# Tuning an antibody against dihydroneopterin triphosphate 2'-epimerase

The target is dihydroneopterin triphosphate 2'-epimerase, an enzyme from Gammaproteobacteria. The site spans a helix and its following loop, together with nearby segments that include both ends of the chain.

Target sequence: MSQPDAIIRIKNLRLRTFIGIKEEEIANRQDVVVNVAIHYPADKARDSEDINDALNYRTITKRIISHLENGRFSLLEKLTQDVLNIACEHHWVTYAEVEIDKLHALRYADSVSMTMSWRR

Starting antibody Fv: VH: EVQLQESGPSLVKPSQTLSLTCSVTGDSITIGQWSWIRKFPGNKLEYMGYIAALGTTVYHPSLKSRISITRDTSKNQYYLQLNSVTTEDTATYYCARGYLDYWGQGTSVTVSS VL: DIVLTQSPATLSVTPGDSVSLSCRASQSVGRLLHWYQQKSHESPRLLIKYVSTLESGIPSRFSGSGSGTDFTLSINSVETEDFGMYFCQQSDSEISTFGGGTKLEIK

Predicted structure:
């Protein structure tokens, strides 16, 4: 019997990056919050209990951190698409979803966020 | 609907570089993975490698010293270069999306003096 | 490399027969095993992904089963359009491998 995919969630990853088109946004890093859900068939990992059969979320997280810390972004659409591309790059991934919050974008709201997803 | 189409020469001389183009419509090559596969005489399939969404490439170990997969995202095309070809590189070459759900029609390449 | 061994190499049948094609992996691939059909002068066509999930547009007479190292493609009541080559493919490794194929031919 086949089983549903497992879901790895990277929850509330707080990073600093350049995001926006205003002069102060180009000059200064801002806090963003990244949430990632990654679906993959985990049957082999569950059955073997071998870490090499499991999707390596530490590697994915490190690549997201590096990309944002070394990057500059004008639009939330581009930032979110880039993180989604990292999340779905591993050959086991069947679905991924990324939400990124720009924390200080609006006076009376906690954030403005962008959500993007990809399905194989 | 997603469509892939290979183009390039059908005849290449030994020691030269084989260059092929895959033109993609109905999907963006900036998302997911984009592969090259070849089928040798005798029906043997070999997965050659892929280019991923951010431009990362992964190659079959036996080809790593002479293969290059590149892309032009503005044309929605990706490319195969195989250096220093021999007659053993004679095959039908396919481009395919990600996990091989959409394939091009294939292009026959003969390596001959 | 993960080696996929398909058997039999050739299977001769009459339309209406039910058949099973085997794919054995040299090490476990979990459920990352897929099946393709290739007819003469055509590109491979994905039939079944992840062992048992039929690709859209594939007739229900095709089914897949197995896990780990032993996998089976079954065709219930073969039709004339089903003759051709069948390949299994594993996507567990970063670079996929294919089986050597089974030729399904008319008896």
């Amino acid at each position: 019997m086949s089983q549903p995919d497992a879901i790895i969630r990277i929850k509330n990853l707080r990073l600093r990056t350049f995001i926006g088109i205003k002069e102060e946004e180009i000059a200064n890093r801002q806090d963003v919050v990244v949430n990632v859900a990654i679906h993959y068939p985990a049957d082999k990992a569950r059955d073997s209990e071998d870490i090499n059969d499991a999707l390596n979320y530490r590697t994915i997280t490190k690549r997201i951190i590096s990309h944002l810390e070394n990057g500059r972004f004008s639009l939330l659409e581009k930032l979110t698409q880039d993180v989604l591309n990292i999340a779905c790059e591993h050959h086991w991934v069947t679905y991924a979803e990324v939400e990124i919050d720009k924390l200080h974008a609006l006076r009376y709201a906690d954030s403005v966020s962008m959500t993007m997803s990809w399905r194989r | 609907e997603v469509q892939l189409q290979e183009s390039g020469p059908s005849l290449v001389k030994p020691s030269q570089t084989l260059s092929l183009t895959c033109s993609v419509t109905g999907d963006s090559i900036t998302i997911g993975q984009w592969s090259w596969i070849r089928k040798f005489p005798g029906n043997k399939l070999e997965y050659m490698g892929y280019i991923a969404a951010l431009g990362t490439t992964v190659y079959h170990p036996s080809l790593k010293s002479r293969i290059s997969i590149t892309r032009d995202t503005s044309k929605n095309q990706y490319y195969l270069q195989l250096n220093s070809v021999t007659t053993e590189d004679t095959a039908t070459y396919y481009c395919a999306r990600g996990y091989l759900d959409y394939w091009g029609q294939g292009t026959s390449v003969t390596v001959s003096s | 490399d993960i080696v996929l061994t398909q058997s039999p190499a050739t299977l001769s049948v009459t339309p209406g027969d039910s058949v099973s094609l085997s794919c054995r992996a040299s090490q476990s691939v979990g459920r990352l095993l897929h099946w393709y059909q290739q007819k003469s002068h055509e590109s491979p066509r994905l039939l079944i992904k992840y062992v048992s999930t039929l690709e859209s547009g594939i007739p229900s007479r095709f089914s897949g089963s197995g896990s780990g190292t032993d996998f089976t493609l079954s065709i219930n009541s073969v039709e004339t359009e089903d003759f051709g080559m069948y390949f299994c493919q594993q996507s567990d490794s970063e670079i996929s491998t294919f089986g050597g194929g089974t030729k399904l031919e008319i008896k």

Numbering is sequential along each chain. Binder residues are labeled VH or VL, and unlabeled residues belong to the target. All structures and binding outcomes here are computed, not measured. Each mutant is built on the current lead, initially the starting Fv, and compared with it.

## 1. VL position 91

The mutation is S to K at position 91 of VL, where serine only grazes H91 and W92. The predicted call: binding is sharply down. The mutant cannot be placed reliably on the target, perhaps because a long, charged lysine does not fit where serine does.

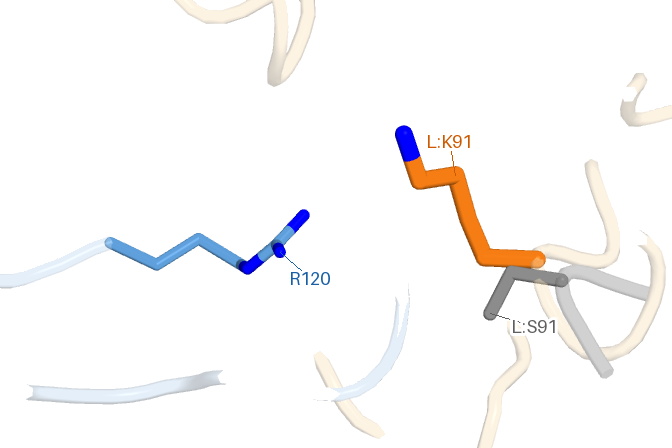
VL S to K at position 91 with target R120, showing the old side chain in gray, the new in orange and the target in blue. Here and below, any dashes link polar atoms that lie close in one sampled model; the text follows the consensus of the predictions, so the two can differ.

## 2. VH positions 56 and 99

This mutant combines T to I at position 56 and Y to F at position 99, both in VH. The threonine brushes R63 and E89, and the tyrosine rests against R120. Taken together, the mutations appear binding-neutral in the model. Both new residues keep those contacts, though VH A52 loses E89. The tyrosine hydroxyl seems dispensable, and the lead stays.

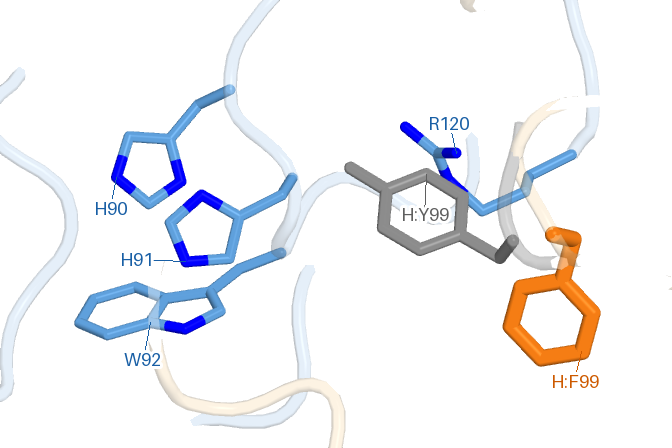
VH Y to F at position 99 with target H90, H91, W92 and R120.

## 3. VH positions 53 and 99

Here VH takes A to L at position 53, which touches N85, and Y to A at position 99, beside R120. The predicted binding outlook is neutral, so neither is kept. VH A99 still meets R120. VH L53 reaches N85 and I86, but VH L54 loses both, suggesting that one leucine simply takes over from its neighbor.

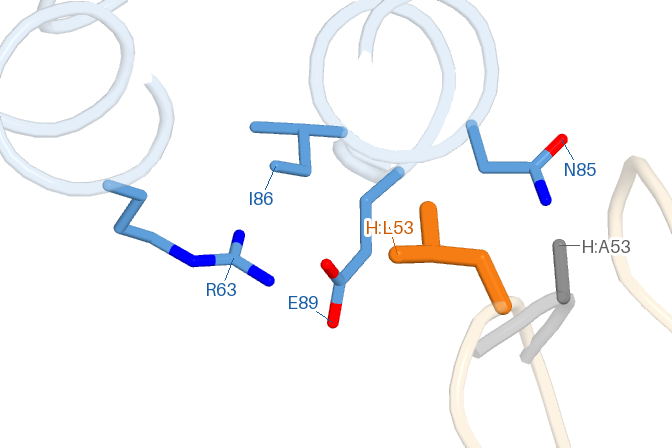
VH A to L at position 53 with target R63, N85, I86 and E89.

## 4. VL position 31

The mutation is R to Q at position 31 of VL. The arginine forms salt bridges with D5 and D43, hydrogen-bonds to the Q3 backbone and lies against P41. This mutant is predicted to bind far less avidly than the current lead. No dependable complex emerges, probably because shorter, uncharged glutamine cannot replace arginine between the aspartates.

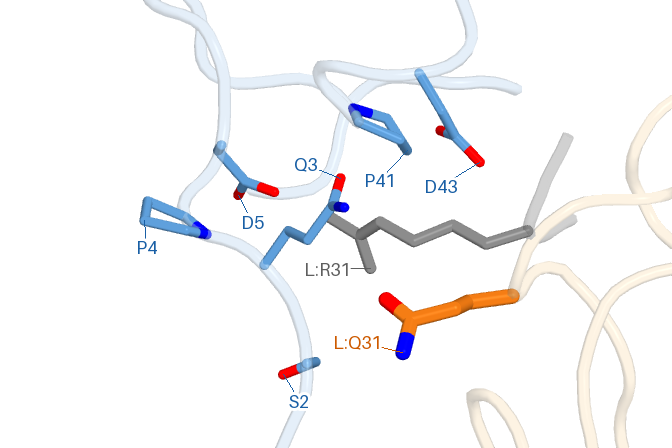
VL R to Q at position 31 with target Q3, D5, P41 and D43.

## 5. VL position 32

Next is L to D at position 32 of VL, where leucine nestles against P41 and W92. Following this mutation, the binder is expected to bind much less tightly. Its placement becomes uncertain. A carboxylate likely pays heavily for shedding water against these nonpolar rings.

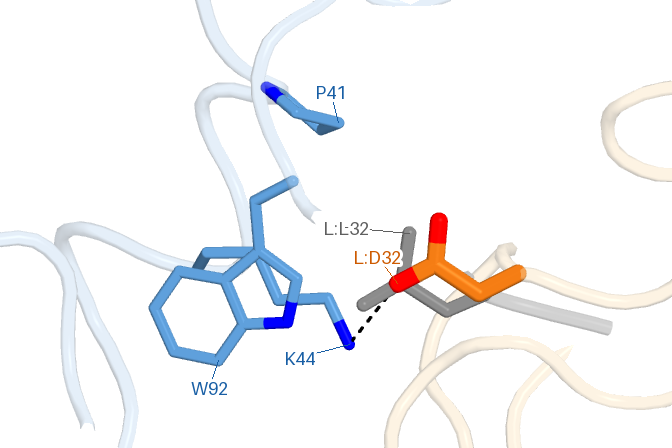
VL L to D at position 32 with target P41, K44 and W92.

## 6. VL position 92

The mutation is D to R at position 92 of VL. The aspartate forms a salt bridge with K44, and its backbone hydrogen-bonds to H91 and W92. The computed call: binding is steeply down. The model settles on no trustworthy arrangement. Reversing the charge plausibly turns attraction to K44 into repulsion.

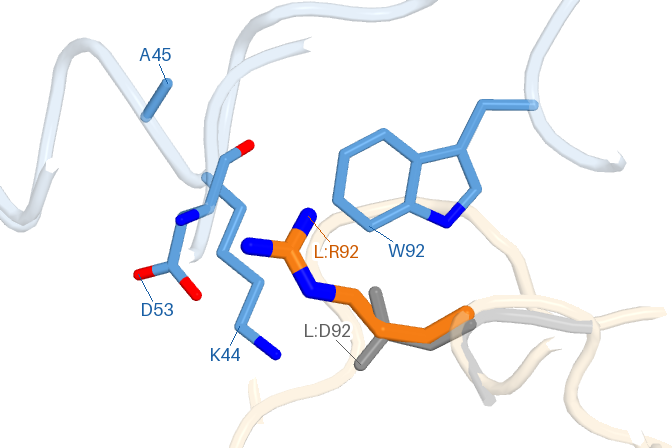
VL D to R at position 92, overlaid on the lead's pose, with target K44, A45, D53 and W92.

## 7. VL position 33

This mutant carries L to F at position 33 of VL, which has no persistent contact with the target. On its own, the mutation is predicted to be binding-neutral. Phenylalanine also stays out of the interface, which probably explains the result, and it is not retained.

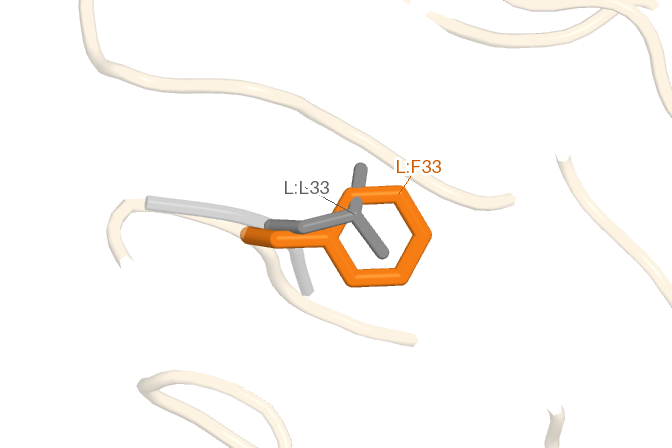
VL L to F at position 33, with no target residue close enough to draw.

## 8. VH position 99 and VL position 32

Y to F at position 99 of VH is paired with L to F at position 32 of VL. The tyrosine contacts R120, and the leucine contacts P41 and W92. The predicted binding outlook is positive, and this mutant becomes the current lead.

VH F99 keeps R120 and adds W118, while VL F32 retains P41 and W92. An aromatic face may suit those rings better than leucine does. However, neither mutation is tested alone, so the credit cannot be divided.

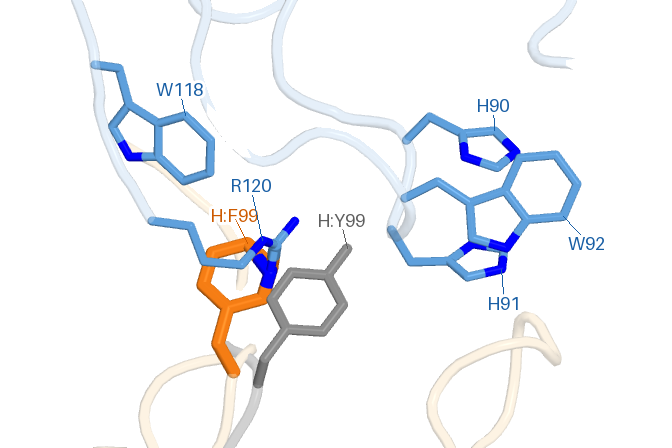
VH Y to F at position 99 with target H91, W92, W118 and R120.

## 9. VL position 93

The mutation is S to A at position 93 of VL, whose backbone hydrogen-bonds to H91. The mutant is expected to bind about as well as the current lead. Alanine only skims H91, and VH F99 loses W118. Meanwhile VH I31 picks up W118, and VH T56 hydrogen-bonds to E89. These shifts may cancel, and serine stays.

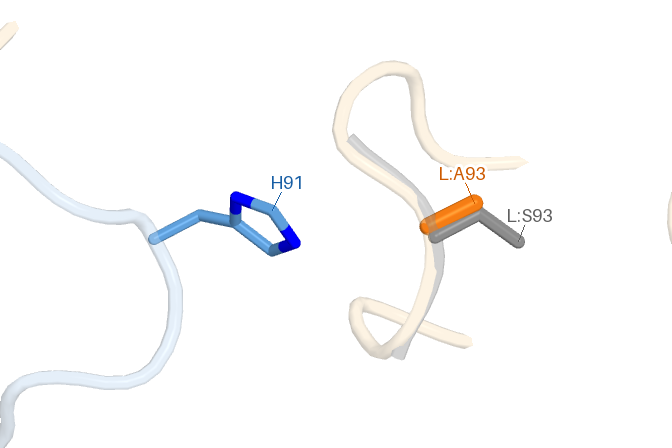
VL S to A at position 93 with target H91.

## 10. VH position 54

Next is L to T at position 54 of VH, where leucine lies against N85 and I86. With this mutation, the binder is predicted to bind more tightly. Threonine preserves those contacts, and also touches E89 and hydrogen-bonds to it. A compact side chain with a hydroxyl seems to suit this partly polar helix face. The mutant becomes the current lead.

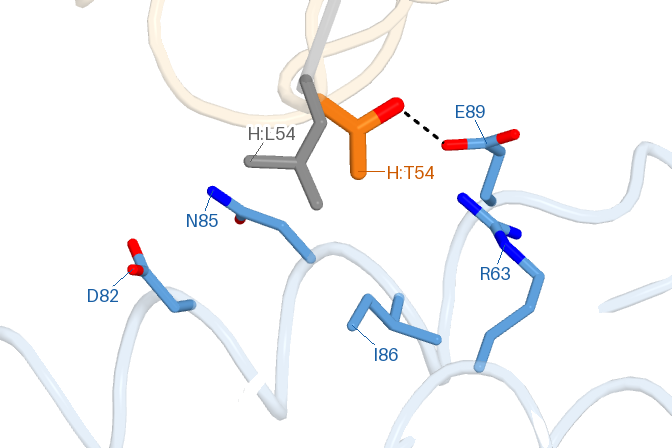
VH L to T at position 54 with target N85, I86 and E89.

## 11. VH position 58

The mutation is V to Y at position 58 of VH, where valine makes no lasting target contact. The modeled call: binding is up. Tyrosine leans against E89 and hydrogen-bonds to it, so its length likely bridges a gap that valine cannot. It joins the current lead.

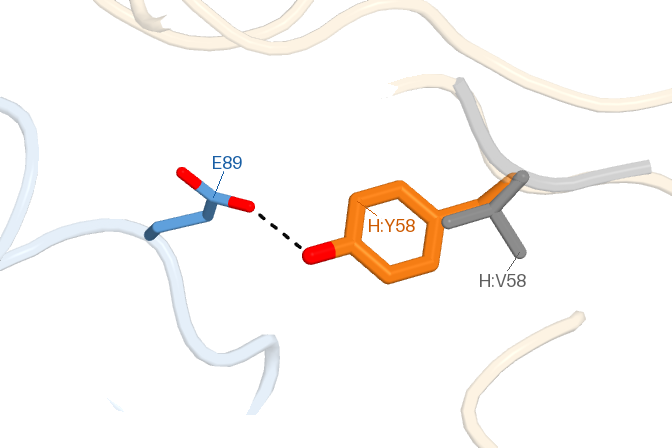
VH V to Y at position 58 with target E89.

## 12. VH position 52

This mutant has A to F at position 52 of VH, where alanine touches E89. By itself, the mutation appears binding-neutral in the prediction. Phenylalanine spreads across N85, C88 and E89, but VH Q33 loses a hydrogen bond to the C88 backbone. That loss may offset the extra packing, and alanine stays.

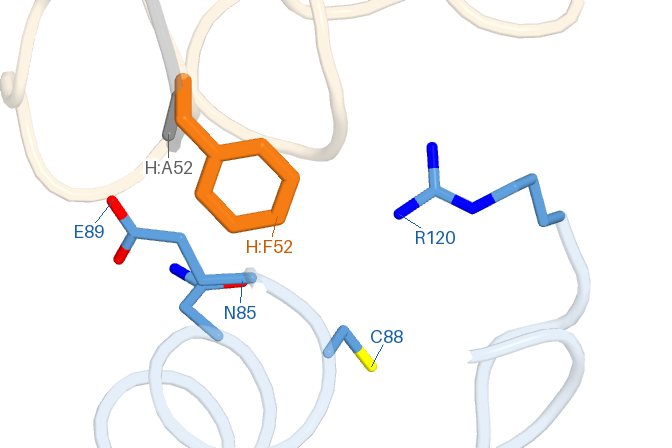
VH A to F at position 52 with target N85, C88, E89 and R120.

## 13. VH position 56

The mutation is T to K at position 56 of VH, only lightly in touch with R63 and E89. The computed binding outlook is neutral, leaving the lead unchanged. Lysine rests against E89 without forming a salt bridge. Given the earlier isoleucine result, this position may be too peripheral to matter much.

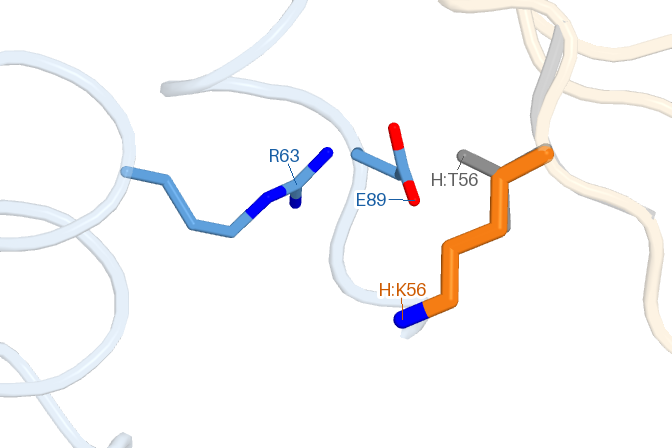
VH T to K at position 56 with target R63 and E89.

## 14. VL position 52

Here the mutation is S to T at position 52 of VL, which does not consistently reach the target. The mutant is predicted to bind about as avidly as the current lead. Threonine gains no stable contact either, so its extra methyl presumably has little to act on. Serine stays.

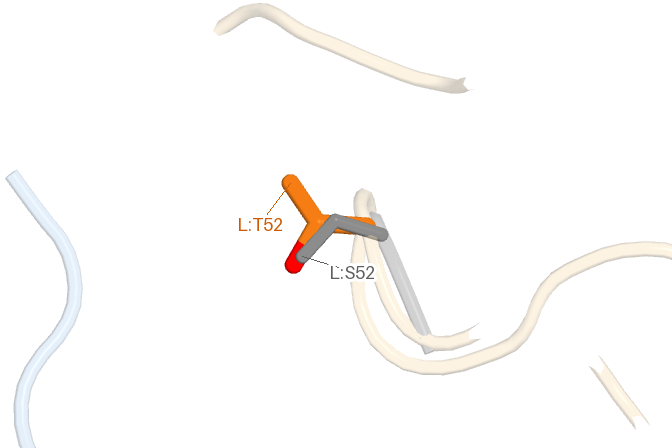
VL S to T at position 52, with no target residue near enough to show.

## 15. VH position 54 and VL position 30

T to W at position 54 of VH comes with G to L at position 30 of VL. The threonine contacts N85 and I86 and hydrogen-bonds to E89, while the glycine just brushes K44. Following these mutations, the binder is expected to bind far less tightly, and both are dropped.

No convincing complex is found. Tryptophan removes the hydroxyl and may crowd the helix, while leucine may strain the loop beside VL R31. Either or both could be responsible.

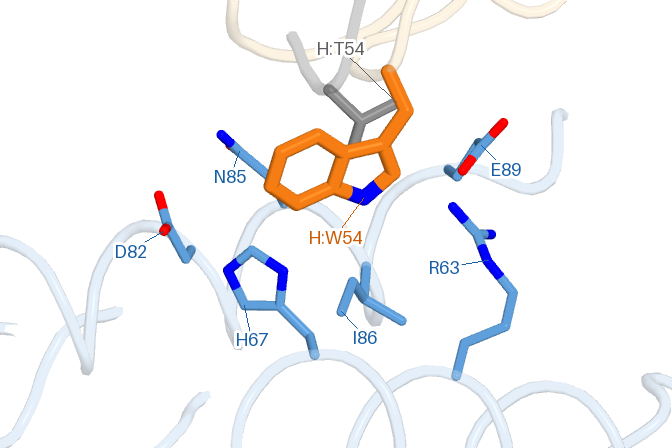
VH T to W at position 54 with target R63, N85, I86 and E89.

## The final design

The best design overall is mutant 11, which carries VH T54, VH Y58, VH F99 and VL F32. It is predicted to bind far better than the starting Fv, with a confidently modeled interface.

Final sequence: VH: EVQLQESGPSLVKPSQTLSLTCSVTGDSITIGQWSWIRKFPGNKLEYMGYIAATGTTYYHPSLKSRISITRDTSKNQYYLQLNSVTTEDTATYYCARGFLDYWGQGTSVTVSS VL: DIVLTQSPATLSVTPGDSVSLSCRASQSVGRFLHWYQQKSHESPRLLIKYVSTLESGIPSRFSGSGSGTDFTLSINSVETEDFGMYFCQQSDSEISTFGGGTKLEIK

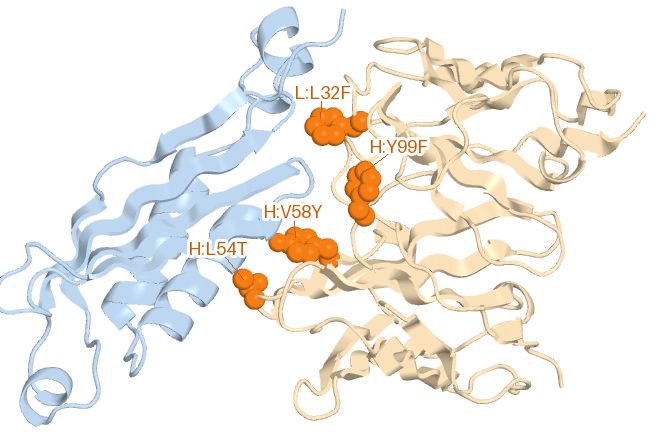
The final complex, with the target in pale blue, the binder in pale orange and the side chains that differ from the start as orange spheres.

## What this target wants from a binder

On the VL side, the predictions favor complementary charges around a nonpolar contact. That means arginine at position 31 for D5 and D43, aspartate at 92 for K44, and a hydrophobic residue at 32 against P41 and W92. The lead uses phenylalanine there, with VL Y50 also covering P41.

On the VH side, they favor hydroxyls that reach E89: a compact threonine at position 54 and a long tyrosine at 58. VH position 99 sits against R120 and seems tolerant, while extra bulk at VH 52, 53 or 56 brings no evident gain in the mutants tried.

The predictions argue against neutralizing VL R31, reversing the charge of VL D92, or placing aspartate at VL 32 or lysine at VL 91. They also disfavor enlarging VH 54 and VL 30 together.